User: The target is a DUF2750 domain-containing protein from Chitinophagaceae.

Target sequence: MRITEKEIENVLKLDPFERYKYLIKRVADTQVMYALKLGSEWAIADIDENKVFSIWSAREFALLNATGVWETYDAVEINLDFFEKAIMPLLESNGFLLNVFSINNRSGFVVELDEFIRDLNDELRNYE

Starting minibinder: SMQERYIRRLRELVRKRIEKVERRAGEYPEEAAEVLPLLRRLLAAVEEAIAARAGGEEAREEAWRRLIRALEALEDSPAYQIFFPYPPVQN

The two are predicted to dock like this:
């Protein structure tokens, strides 16, 4: 079942930390996350001299952020196996941080990859 | 806890952003004058949230609400977005 307009409205009212927790729970539950991509290029932003890779918990949220310079980008589903095998090496080799659940042209919660992995693994334990 | 790690990371981010605005204040003096008090208020709220960890749940919740209010005030400032635009163009 797709995320409803009501759920979208409720999630968008959350503060950045609550959106981060929401994303962690949803990704642990559904085993997928979403990012923006154009062709072979992932959407990367510069925040405080760090490059960041942006992620969302659902296609609908990613598409809401396909604005401005990312207007032509597509929302792409990333399952946990692809994240581990392709995305994690990309982030590590380039020193990218994760930008979790940005909205309204504001950055989300910016987190180091190892902290994100720790938080996700802790939540995944609830589904074992 | 996850919340404690978030608060401590936010403290470091805010400290770095204060330094960046102070360094660039000559370029945007009026905007820096608006943003620096907001950043300093957020830093103070973050420090209070860290200190509140020694208290009970009610103290922690109150400090968290004050932190979120300070963060929202900062993010609503057009001057803040001049210093920290998002998302920048990737090339």
């Amino acid at each position: 079942m797709r995320i409803t307009e009501k759920e979208i409205e409720n999630v968008l009212k959350l503060d950045p930390f609550e959106r981060y927790k929401y994303l962690i729970k949803r990704v642990a539950d559904t085993q997928v996350m979403y990012a923006l991509k154009l062709g072979s290029e992932w959407a990367i932003a510069d925040i405080d001299e760090n490059k960041v890779f942006s992620i969302w918990s659902a296609r609908e949220f990613a598409l809401l952020n396909a604005t401005g310079v990312w207007e032509t980008y597509d929302a792409v589903e990333i399952n946990l196996d692809f994240f581990e095998k392709a995305i994690m090496p990309l982030l590590e080799s380039n020193g990218f941080l994760l930008n979790v659940f940005s909205i309204n042209n504001r950055s989300g919660f910016v987190v180091e990859l190892d902290e994100f992995i720790r938080d996700l693994n802790d939540e995944l334990r609830n589904y074992e | 806890s996850m919340q404690e790690r978030y608060i401590r990371r936010l403290r470091e981010l805010v400290r770095k952003r204060i330094e960046k605005v102070e360094r660039r204040a000559g370029e945007y003096p009026e905007e820096a004058a608006e943003v620096l008090p907001l950043l300093r208020r957020l830093l103070a709220a973050v420090e209070e949230a860290i200190a509140a960890r020694a208290g009970g749940e009610e103290a922690r919740e109150e400090a968290w609400r004050r932190l979120i209010r300070a963060l929202e005030a900062l993010e609503d400032s057009p001057a803040y977005q001049i210093f920290f635009p998002y998302p920048p163009v990737q090339n």

All structures and binding outcomes here are computer predictions, not measurements.

What do the binder mutations I68Y and E75Q do?

Reply: Computed binding drops sharply. In the binder's third helix, Ile68 rests against target Asp15 and Glu75 against target Arg106. The variant cannot be placed reliably. Extra bulk or lost charge could be responsible, and the starting design remains the reference.

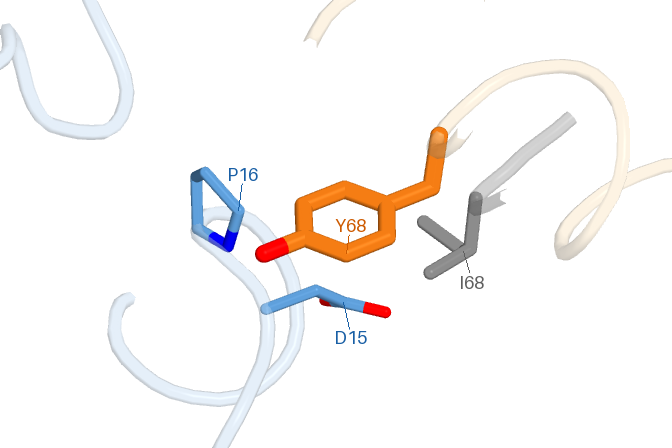
I68Y beside target Asp15 and Pro16, with the old side chain gray, the new one orange and target residues blue. Here and below, any dashes link polar atoms that lie close in one sampled model; only those that persist from model to model count as bonds in the text.

User: What about M2Y with W64F?

Reply: The pair ranks lower. Met2, in the binder's first helix, nestles among target Phe17, Tyr20, Lys21 and Asp119; tyrosine loses the Tyr20 contact. Binder position 64 meets Phe17 either way. Flexible methionine may fit better, though neither mutation is isolated.

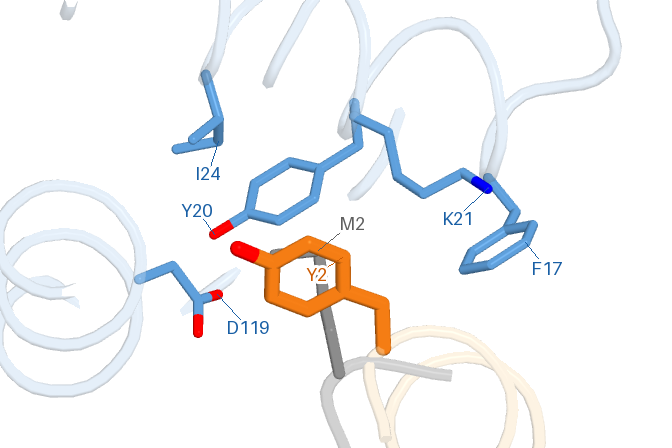
M2Y with target Phe17, Tyr20, Lys21, Ile24 and Asp119.

User: And L71K, in the third helix?

Reply: It is predicted to impair binding severely. Leucine lies against target Pro16, while lysine yields no dependable arrangement. A charge probably suits this nonpolar contact poorly.

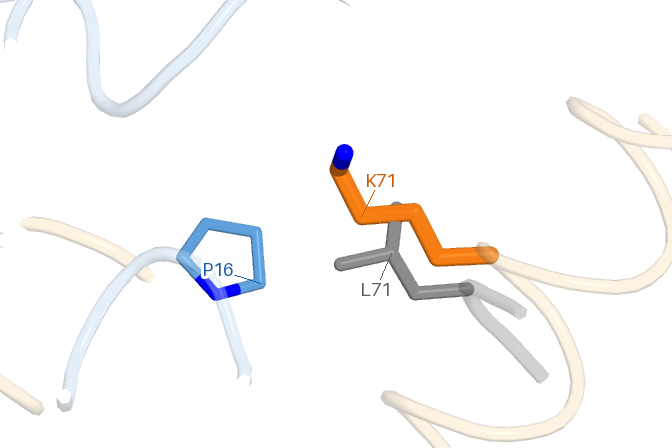
L71K next to target Pro16.

User: How does Q3D fare?

Reply: Computed binding goes down. The binder's first-helix Gln3 leans on target Phe17, and with aspartate the binder's position becomes uncertain. A shorter, charged side chain may cover that ring less well.

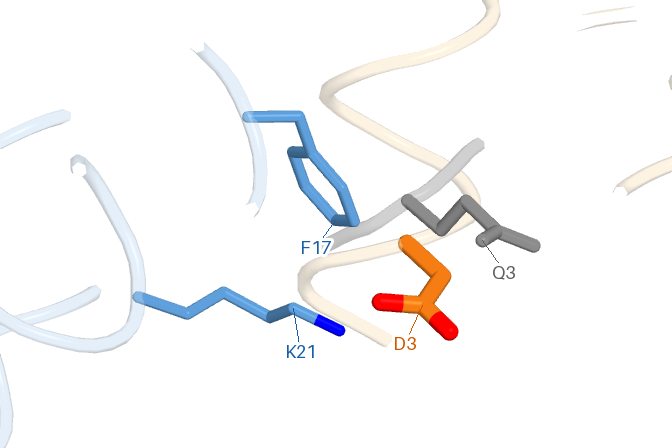
Q3D with target Phe17 and Lys21.

User: What happens with V89N, in the binder's tail loop?

Reply: This step ranks higher and becomes the reference. Both side chains only graze target Val69. Binder Asn91 gains a hydrogen bond to target Tyr73, but whether that explains the gain is unclear.

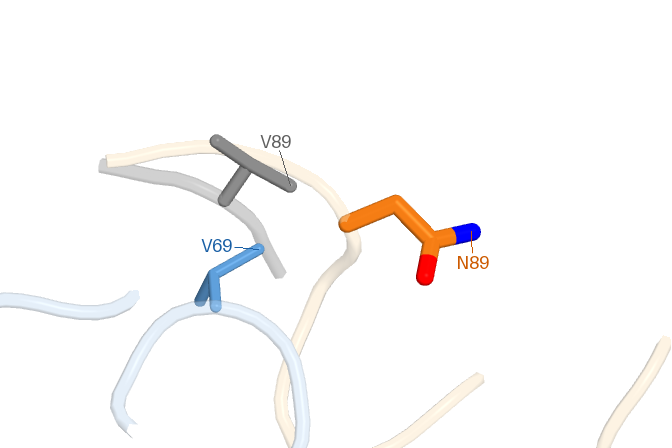
V89N near target Val69.

User: What do D76Q and Y86Q do?

Reply: Together they lower computed binding. Binder position 76 loses its salt bridge to target Arg106. The tail's Tyr86 touches target Ile47, Ser102 and Asn105 through Ser107, and hydrogen-bonds to Ser54, Asn99 and Ser102; glutamine keeps only the Asn105 contact. Either loss could outweigh binder Tyr6's new contact with target Pro16.

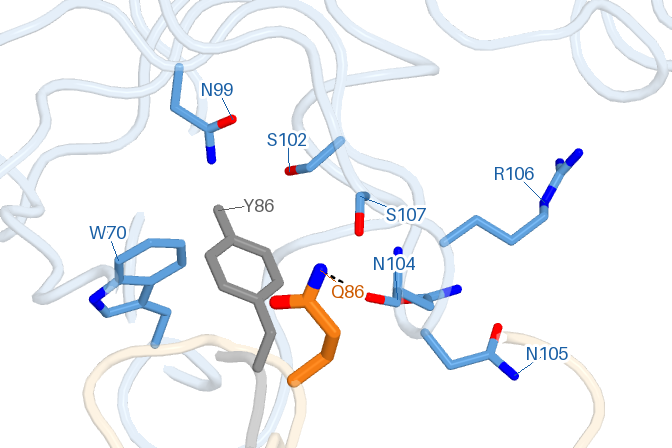
Y86Q among target Trp70, Asn99, Ser102 and Asn104 through Ser107.

User: And Q3G?

Reply: It ranks far lower, with no trustworthy placement. Glycine removes the side chain that meets target Phe17 and may also loosen the binder's helix.

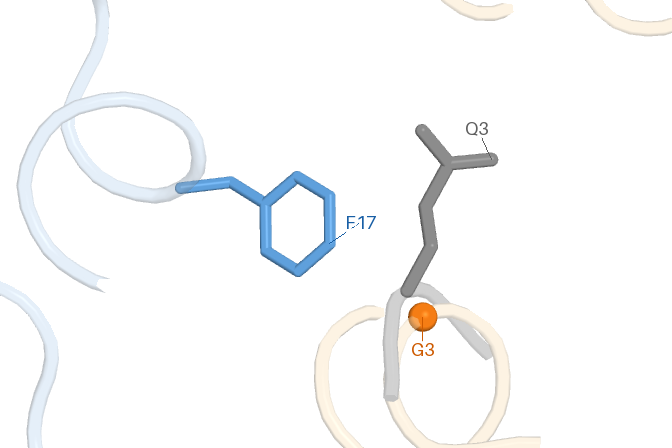
Q3G near target Phe17, with the variant laid onto the earlier design's pose.

User: What about E72A, in the third helix?

Reply: Computed binding holds about level, so the reference stays. Neither side chain consistently reaches the target. Binder Asn91's bond to target Tyr73 disappears, suggesting that it matters little.

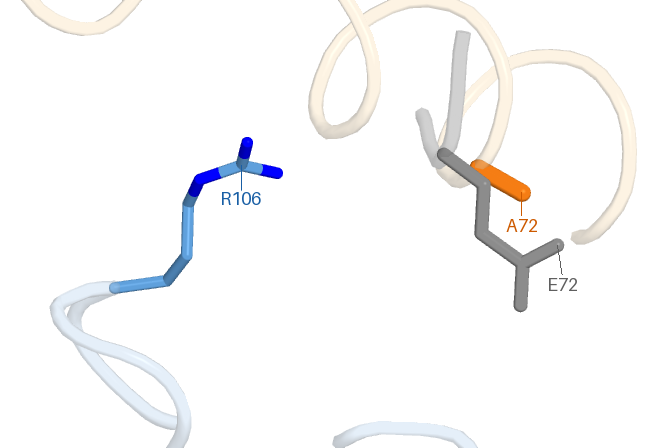
E72A near target Arg106.

User: How do E75L and D76E fare together?

Reply: They are predicted to impair binding greatly. Both original binder residues engage target Arg106, and the variant has no reliable pose. Leucine removes a charge and glutamate lengthens an acid's reach, so either might upset that pairing.

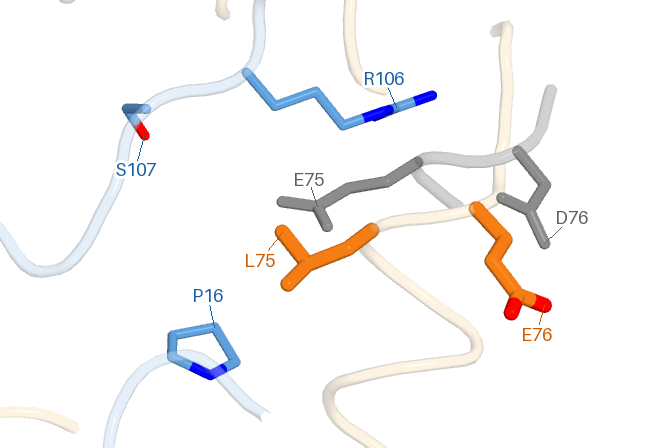
E75L and D76E with target Pro16, Arg106 and Ser107.

User: What about R66E with N89P?

Reply: The ranking hardly moves, and neither is kept. Binder position 66 makes no lasting target contact with either charge, and proline, like asparagine, just brushes target Val69. Again, binder Asn91 loses its hydrogen bond without evident cost.

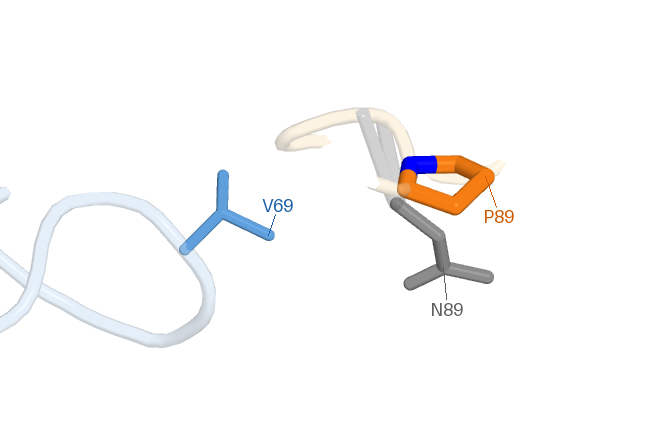
N89P beside target Val69.

User: And Y86F with P88G?

Reply: Computed binding goes up, making this the reference. Binder Phe86 gives up tyrosine's hydrogen bonds and retains contact only with target Asn105 and Arg106. Where binder Pro88 rests on target Ala45 and Asp46, Gly88 instead forms a backbone-to-backbone hydrogen bond with target Val69.

Elsewhere, binder Tyr6 reaches target Pro16, binder Glu72 meets Arg106, and binder Glu75 bonds to Ser107's backbone, while the binder's Met2 loses target Lys21 and its Asn91 loses Tyr73. Glycine's flexibility may let the tail resettle, but the two mutations cannot be credited separately.

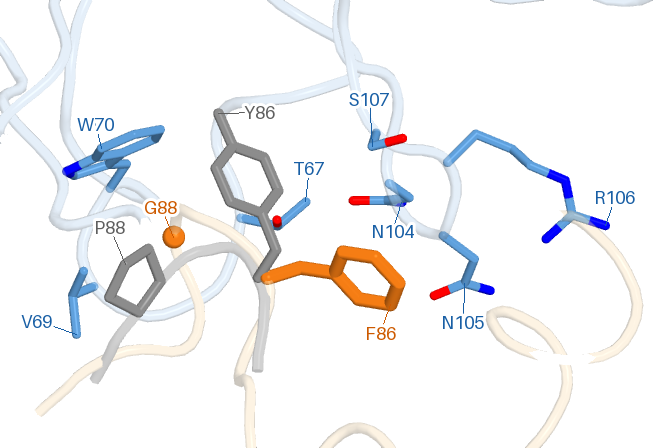
Y86F and P88G with target Thr67, Val69, Trp70 and Asn104 through Ser107.

User: What do L13M and E72Q do?

Reply: Computed binding is essentially unchanged, and neither carries forward. Position 13, in the binder's first helix, skims target Asp48 either way. Binder Gln72 lies against target Arg106 as glutamate does, so the charge seems dispensable.

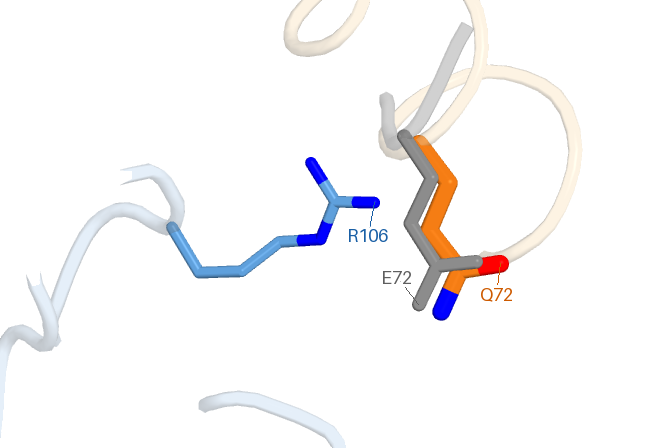
E72Q beside target Arg106.

User: And E72D?

Reply: It ranks about the same, leaving the reference in place. Aspartate keeps the contact with target Arg106 and adds a salt bridge. With binder Glu75 and Asp76 nearby, another acidic partner may add little.

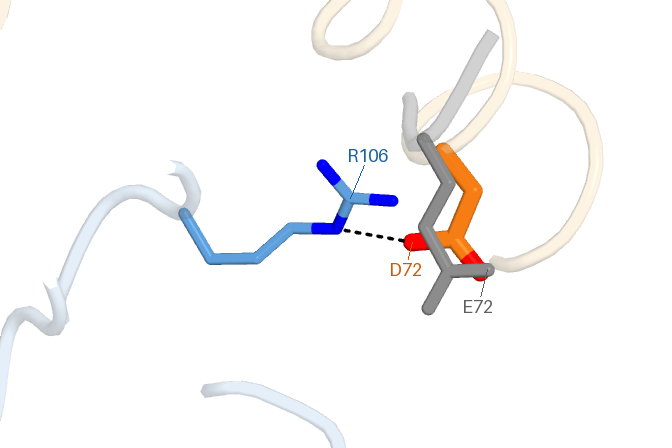
E72D beside target Arg106.

User: What happens with R5K, in the first helix?

Reply: Computed binding falls. Binder Arg5 forms salt bridges with target Glu115 and Asp119. Lysine loses them yet stays near the like-charged target Arg118. Arginine's broad, forked tip probably spans the acids better.

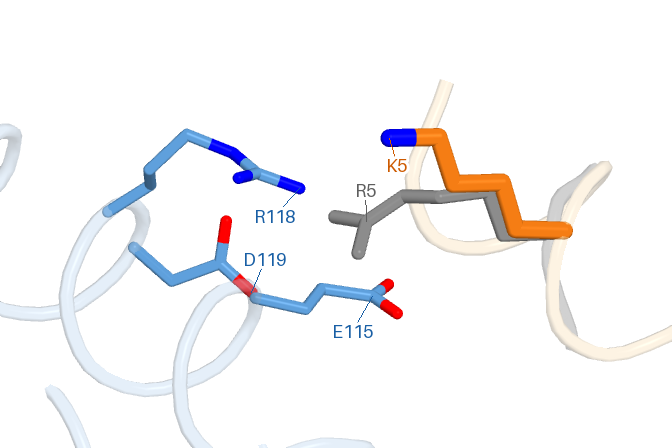
R5K with target Glu115, Arg118 and Asp119.

User: How about K20R, further along that helix?

Reply: There is little change in computed binding, so it is not kept. Lysine has no stable partner, whereas arginine pairs with target Asp48. Binder Arg17 also serves that acid, perhaps making the addition redundant.

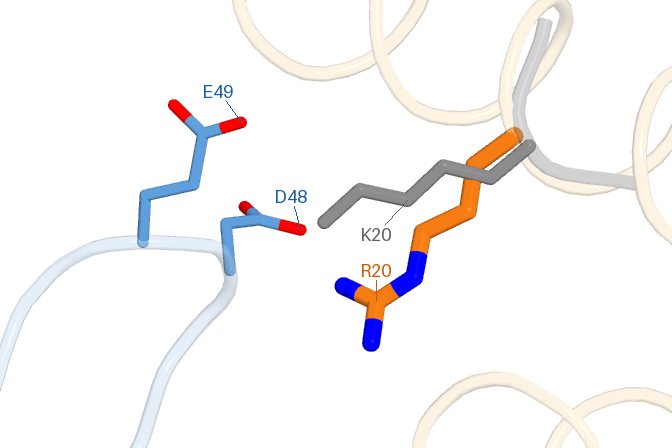
K20R near target Asp48 and Glu49.

User: And L13T with W64Y?

Reply: The pair is predicted to improve binding and becomes the reference. Binder Thr13, like leucine, scarcely meets target Asp48. Binder Tyr64 preserves tryptophan's contact and hydrogen bond with target Asp15 but leaves Phe17. These contacts do not explain the gain or show which mutation supplies it.

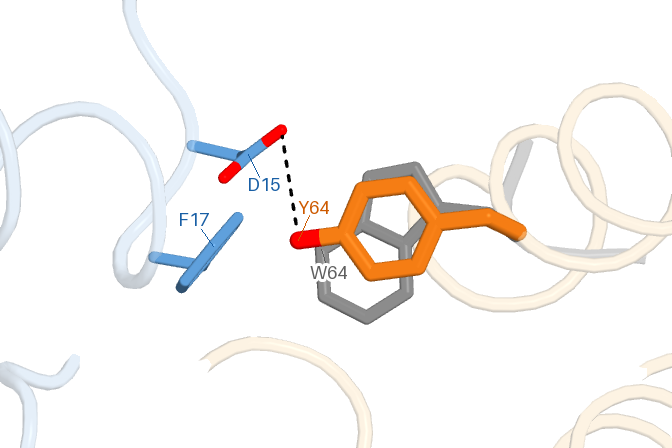
W64Y with target Asp15 and Phe17.

User: What do Q3E and Q90Y do?

Reply: This step ranks lower. Binder Glu3 still touches target Phe17. In the tail, Gln90 lies against target Asp46 and hydrogen-bonds to its backbone, whereas tyrosine only grazes target Val69. That lost anchor is a plausible cause, though the new charge at position 3 may contribute.

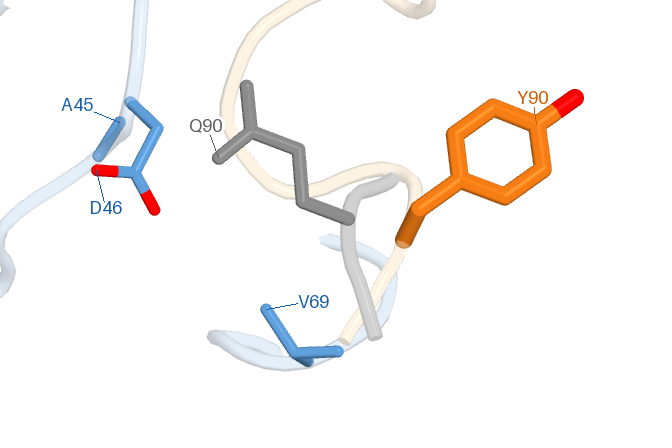
Q90Y with target Ala45, Asp46 and Val69.

User: Which design comes out best, and what does this target want?

Reply: The best carries L13T, W64Y, Y86F, P88G and V89N. It ranks far above the start, with a confidently predicted interface.

Final sequence: SMQERYIRRLRETVRKRIEKVERRAGEYPEEAAEVLPLLRRLLAAVEEAIAARAGGEEAREEAYRRLIRALEALEDSPAYQIFFPFPGNQN

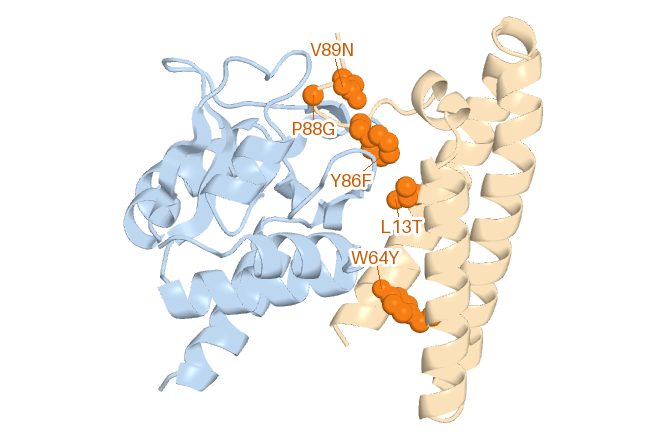
The final complex, with the target pale blue, the binder pale orange and side chains that differ from the start as orange spheres.

The predictions favor covering target Pro16, Phe17 and Tyr20 with uncharged side chains: the binder's Met2, Gln3, Tyr6 and Leu71. Beside them, binder Ile68 and the hydrogen-bond donor Tyr64 meet target Asp15.

They also favor complementary charges. Binder Arg5 and Arg9 face target Glu115, Arg5 also reaches Asp119, and binder Arg17 pairs with Asp48. The binder's acidic Glu75 and Asp76 hold target Arg106. Of these, only Arg5 is tested alone.

In the tail, the favored arrangement has aromatic Phe86 against target Asn105 and Arg106, Pro87 against target Ala45, Ile47 and Trp70, and flexible Gly88 and polar Gln90 bonding to the target's backbone.

The predictions argue against lysine at binder positions 5 or 71, aspartate or glycine at 3 and, less certainly, tyrosine at 2, 68 or 90 and changes at 75 and 76. Extra salt bridges from binder positions 20 or 72 bring no clear computed benefit.